# Designing an antibody against a Caenorhabditis japonica DUF281 protein

The target is a DUF281 domain-containing protein from the nematode Caenorhabditis japonica, possibly just one domain of it. The site combines strand residues, including L92, F93, K95, Y97 and N143, with loops carrying T112 and G144 to N148.

Target sequence: MHSLIEFFILTCLLASTEQCLKTLPPEEIYITSTTIMFETTTVNLCNDCDIEEIIQDQGGNKVVPNDIRNELEDGCIKTYVQCYNEDLYGCLFVKLYAESGENTEQIGNFVTTSADGVLNCDKDGTYFSGNVKNIRTIYCIFNGCKHNR

Starting antibody Fv: VH: DVQLQESGPSLVKPSQTLSLTCSVTGDPDPYTQWSWIRKFPGNRLEYMGYVDFDDDTAYNPSLKSRISITRDTSKNQYYLDLNSVTTEDTATYYCANGLLEYWGQGTLVTVSA VL: DIVLTQSPATLSVTPGNSVSLSCRASQSVLISLHWYQQKSHESPRLLIKFADDLESGIPSRFSGSGSGTDFTLSINSVETEDFGMYFCQQTKSRSSTFGGGTKLEIK

This is the structural model for those sequences.
């Protein structure tokens, strides 16, 4: 808290024309008639999402997505994920799920051999996909797959 | 091991709704889908549709406006509703699991005035 | 819709001989093609899943092959209990389809 505020103050003072303060102590603001006006701003964390934070908790039938690609779109992270069966072992379905709070929802598109989804990084530094917000976990479900020869 | 049993009326009048229940016992895969299939006179099979563990459904396009497949997970029961039946809906109706490894015994439904 | 065409419609065979049943898809189903047997007054029985994966408990005289659009069910040395209907099914599409069936009967 304290270090972040001091960092923003220093950045604004040094960059005087291009940088702004995010938050400030009230007492220091009121002391001078040439007062540096402190503005509180919400830091946009849309480039701060980490896909590894939402795929680590894999247990049981929940499988880690096979292909993950990050891109920047307008300075914000956009992550493409895919579930697929590399060995061409067909499945009845392959689906991608996202957990958000207590809810679990299927996201993206799927066919019998693969599922794919797009996750966007929100301003609060959490992933979302379509209407599914604040995603904490994603995983693949492979059902009814070929087992043996 | 999984067992399936169809239940419902054996005779339905034209224009009524055919309603069947599939009761599942044993230890089914929690991430599977449940299908309805019918066999017409003349030994032709028709896939009708499915409902899966997260209520995703897909229906045979020829039945799309008339069919509904639903579930009650607390009872391990799966339901087929087919609206506005005609004599052409006379068939033996089966429920089955996702890869159709387990089938019910089938129930003959006759649509007749 | 993916249409499955089975041929022949009827196949007469003397027990002990081998046969092959054909299933052709109107578009590729990759390996998502399954074979069923149905005897009179019984429910269908899964024989082979995913083109060539023999279901547990099915005799080894049954085998499957193919991928894409052309699939074959083979029965080596047909036995008297093998007579009945045989169906293929594709699960590539969300709304699955069955073939029209092949009747295997005694010659």

Numbering is sequential along each chain. Every structure and outcome here is computed, not measured in a laboratory. Each step is compared with the reference, the best design so far.

## Step 1

Is the heavy-chain T32A + light-chain S32D variant predicted to be a stronger binder? Yes, and it becomes the reference. Light-chain S32 only grazes target T112, whereas aspartate reaches further, packs against it and forms a hydrogen bond. Heavy-chain position 32 barely meets target N143 either way. The new bond is a plausible cause, though neither mutation is tested alone.

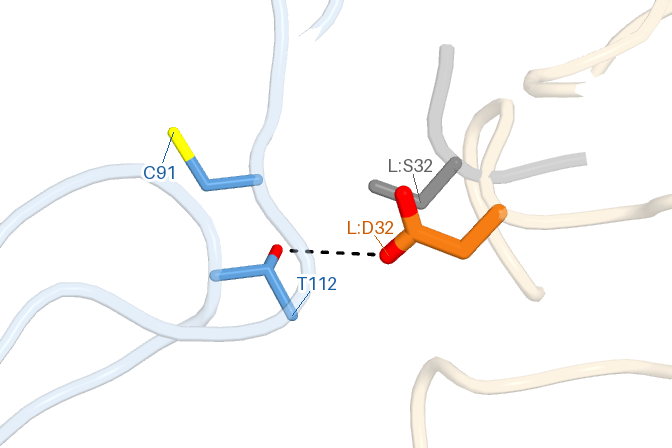
Light-chain S32D near target C91 and T112, with the old side chain gray, the new one orange and target residues blue. Each close-up shows one of several predicted models, with close polar atoms joined by dashes; the description keeps to bonds found in a majority of the models.

## Step 2

True or false: heavy-chain A32I + light-chain K92N weakens predicted binding. True, so the reference stays. The heavy-chain position still only brushes target N143, and the light-chain position target T112. These contacts do not explain the loss.

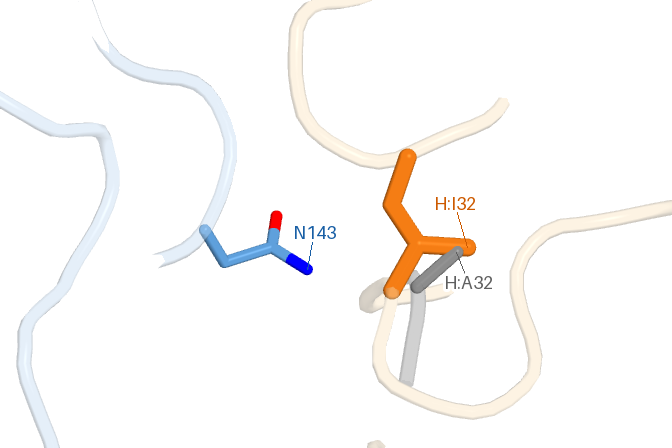
Heavy-chain A32I beside target N143.

## Step 3

Weaker or stronger in the prediction: the binder with heavy-chain P30A + light-chain D52E? Far weaker, with no reliable placement on the target. In the reference, light-chain D52 forms a salt bridge with target K146, and heavy-chain P30 grazes target N61. A longer acid might misalign the bridge, or losing proline might loosen CDR-H1, but both ideas are speculative.

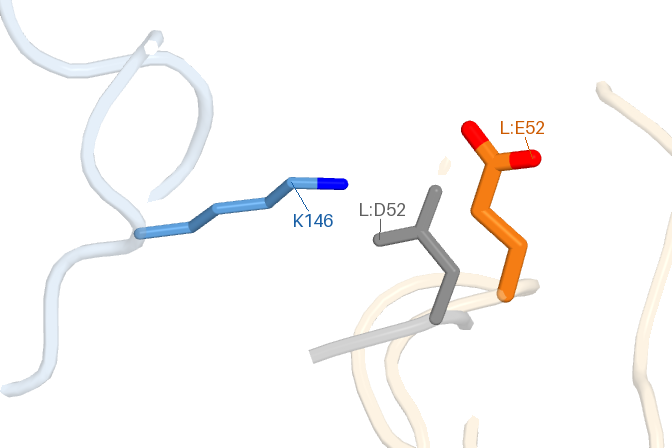
Light-chain D52E beside target K146.

## Step 4

Is heavy-chain Y31W + light-chain F50W expected to bind more strongly? No, about as well, and it is not kept. Heavy-chain W31 retains packing on target N61 and I141 and adds K62, Y97 and Y139, but loses the backbone hydrogen bond to N143. Light-chain W50 covers the same target loops except G90, while light-chain D53 gains a salt bridge to target K146. Gains and losses may cancel.

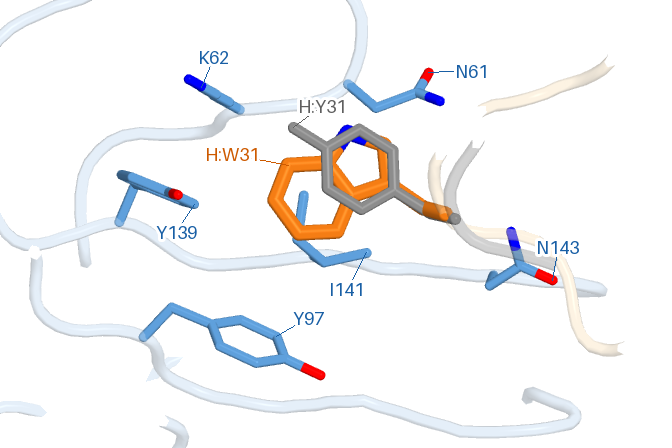
Heavy-chain Y31W among target N61, K62, Y97, Y139, I141 and N143.

## Step 5

True or false: light-chain I31T lowers predicted affinity. True. Isoleucine in CDR-L1 packs against target Y89 and K146, while the smaller, polar threonine keeps only Y89. Lysine has a long hydrocarbon stem, which probably favors a nonpolar neighbor.

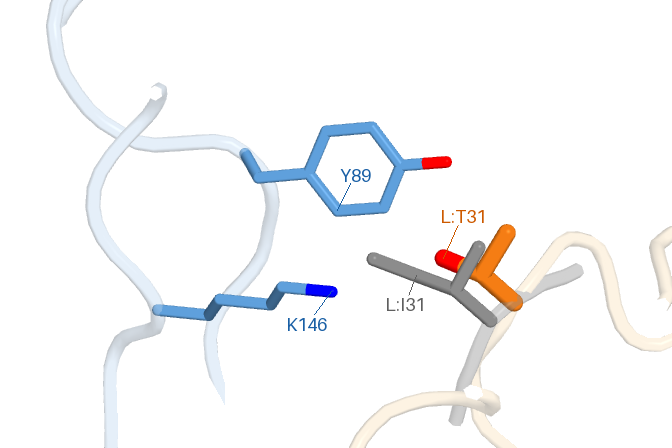
Light-chain I31T near target Y89 and K146.

## Step 6

Weaker or stronger, as modelled: heavy-chain P30T + L99I? Weaker. Leucine in CDR-H3 rests on target L92 and G144, but isoleucine, branching nearer the backbone, reaches only L92. T30 gives up proline's light touch on target N61, and heavy-chain Q33 loses target F93. Either mutation could be responsible.

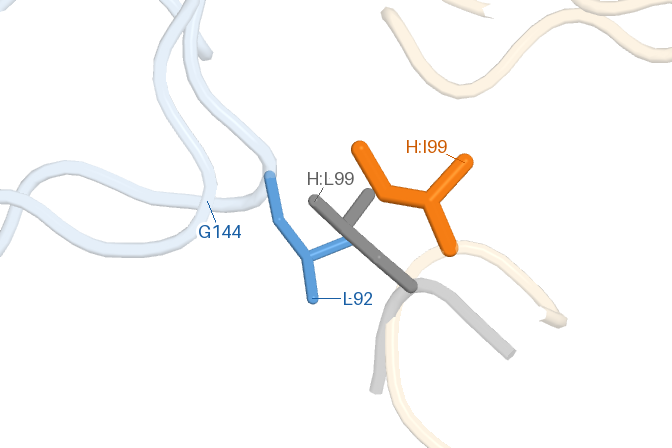
Heavy-chain L99I near target L92 and G144.

## Step 7

Is light-chain D32A + D53T a stronger binder in the prediction? No, it is weaker. Alanine loses the hydrogen bond and packing with target T112, and light-chain F50 loses target C145. T53 turns a faint contact with target K146 into a hydrogen bond, apparently too little compensation. This fits a useful role for D32 without proving it.

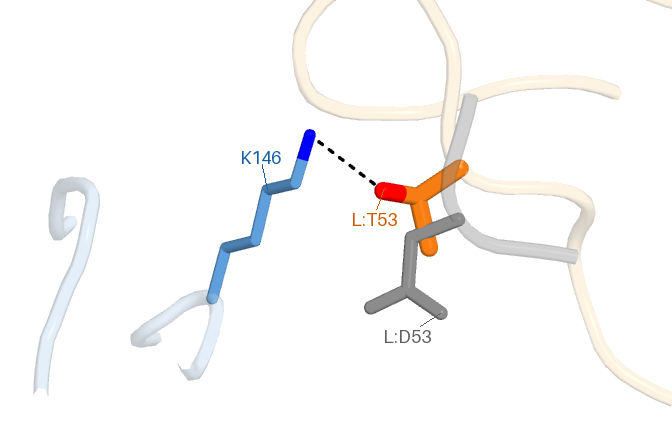
Light-chain D53T beside target K146.

## Step 8

True or false: heavy-chain D56G + light-chain K92R weakens computed binding. False; it barely shifts, and the reference stays. Glycine removes a salt bridge to target K95, while arginine hydrogen-bonds to target T112, which lysine only grazed. That may offset both the lost bridge and the lost packing of heavy-chain Q33 on target F93 and light-chain F50 on target C145.

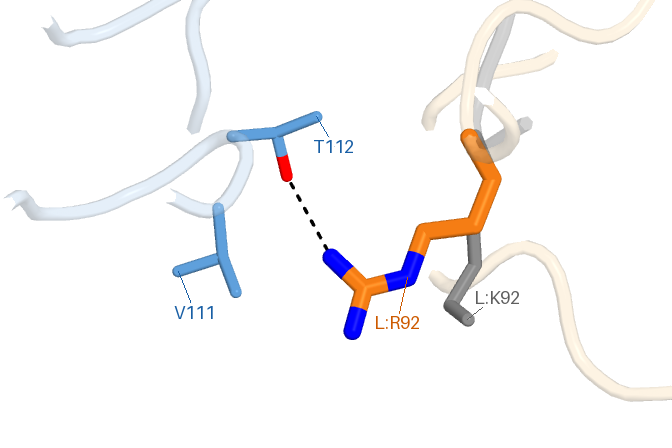
Light-chain K92R near target V111 and T112.

## Step 9

Weaker or stronger by prediction: the binder with heavy-chain Q33R? Stronger, making it the new reference. Like glutamine, arginine packs on target L92 and F93, yet it also brings positive charge near target K95. Its long side chain may cover the hydrophobic pair better, with nearby heavy-chain aspartates easing the repulsion, but the contacts alone do not explain the gain.

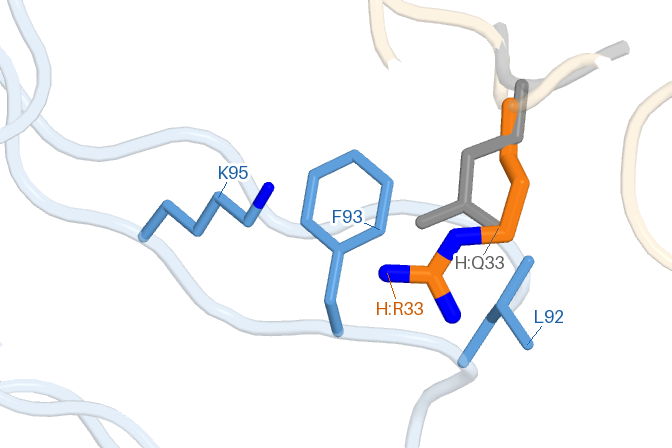
Heavy-chain Q33R near target L92, F93 and K95.

## Step 10

Is the heavy-chain G98T variant modelled as a stronger binder? No, it is about the same and is set aside. Glycine skims target L92, whereas threonine packs on target N143. Heavy-chain Y31 trades target N61 for Y139, and heavy-chain F53 gains target T104. Meanwhile, light-chain D32 loses its bond to target T112 and light-chain F50 loses target G90, suggesting an even exchange.

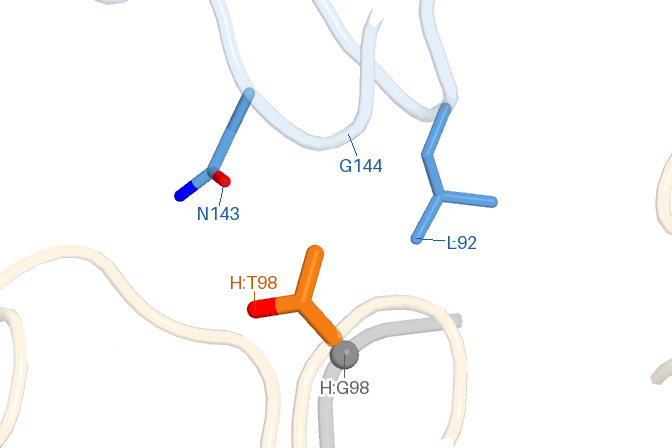
Heavy-chain G98T near target L92, N143 and G144.

## Step 11

True or false: heavy-chain F53N + light-chain S93T reduces expected affinity. False, it rises, and both mutations carry forward. Neither new residue steadily touches the target, although F53 had packed on target Y97. Heavy-chain Y31 now packs there and hydrogen-bonds to target Y139, giving up N61 and N143. Light-chain K49 bonds to the backbone of target C145, and heavy-chain R33 is no longer close to target K95. The benefit seems indirect and cannot be assigned to either mutation.

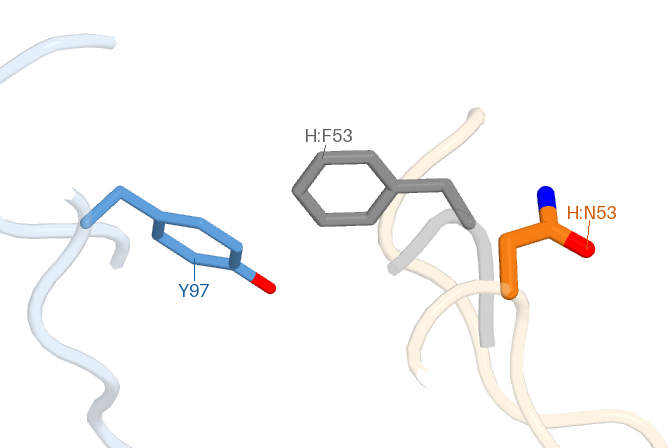
Heavy-chain F53N beside target Y97.

## Step 12

Weaker or stronger, as computed: heavy-chain L99W + light-chain F50Y? Much weaker. Tryptophan packs on target L92 and G144, which leucine only brushes in this reference. Tyrosine hydrogen-bonds to the backbone of target G90 and G144 but loses phenylalanine's packing on C91, G144 and C145. Light-chain K49 and D53 also release target C145 and H147, respectively. The added bulk or hydroxyl may unsettle the fit against this loop.

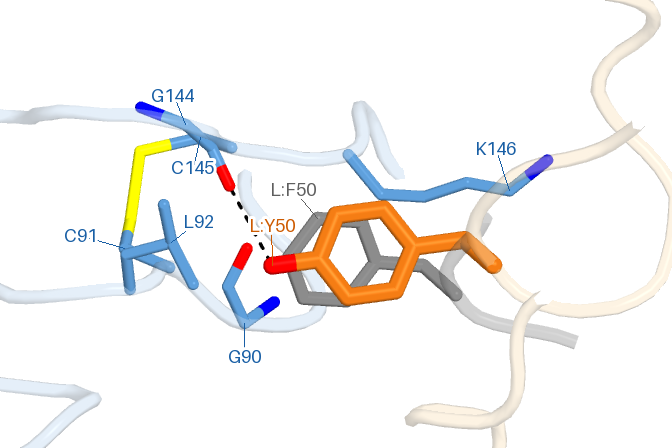
Light-chain F50Y among target G90, C91, L92, G144, C145 and K146.

## Step 13

Is light-chain F50Q + D52R predicted to bind more strongly? No, far more weakly, and no dependable bound structure emerges. Glutamine removes the ring lying across target G90, C91 and G144 to K146, while arginine replaces the acid paired with K146 by a like charge. Either could be damaging.

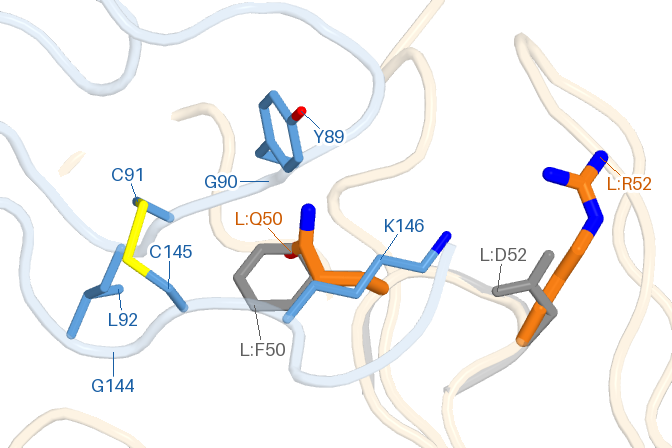
Light-chain F50Q + D52R laid onto the reference pose, near target Y89 to L92 and G144 to K146.

## Step 14

True or false: heavy-chain D56M weakens modelled binding. True. Methionine keeps the packing on target F110 but cannot form the salt bridge to K95. Light-chain R94 gains target F110, while heavy-chain R33 loses target F93 and light-chain K49 loses target C145. The charge probably helps, although glycine was tolerated here alongside light-chain K92R.

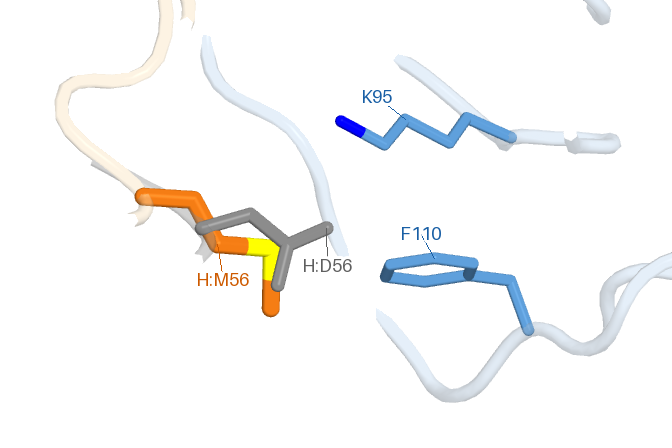
Heavy-chain D56M near target K95 and F110.

## What the predictions favor

The best design comes from step 11 and carries heavy-chain T32A + Q33R + F53N and light-chain S32D + S93T. Its predicted binding is far better than the start's, with moderate confidence in the interface.

Final sequence: VH: DVQLQESGPSLVKPSQTLSLTCSVTGDPDPYARWSWIRKFPGNRLEYMGYVDNDDDTAYNPSLKSRISITRDTSKNQYYLDLNSVTTEDTATYYCANGLLEYWGQGTLVTVSA VL: DIVLTQSPATLSVTPGNSVSLSCRASQSVLIDLHWYQQKSHESPRLLIKFADDLESGIPSRFSGSGSGTDFTLSINSVETEDFGMYFCQQTKTRSSTFGGGTKLEIK

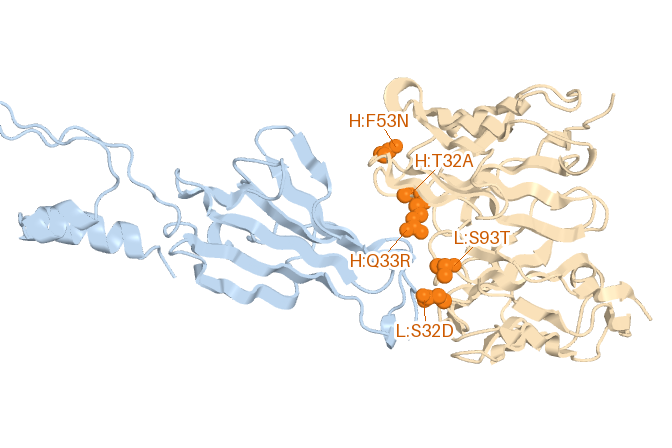
The final complex, with the target pale blue, the binder pale orange and side chains that differ from the start as orange spheres.

On the heavy chain, the predictions favor aspartates at 52, 54 and 56 around target K95, arginine at 33 over target L92 and F93, and an aromatic at 31 against target Y97 and I141. Heavy-chain D29 supplies a hydrogen bond to target N143.

On the light chain, they favor phenylalanine at 50 across the target's G90 and G144 loops, with tryptophan apparently tolerated. Aspartate at 52 and nonpolar isoleucine at 31 suit target K146, while K49 and D53 bond to the neighboring target backbone. Aspartate at 32 may also help, though its bond to target T112 does not persist.

Avoid threonine at light-chain 31 and methionine at heavy-chain 56. On evidence from paired mutations only, be wary of polar groups at light-chain 50 and of replacing light-chain D52 or heavy-chain P30 and L99.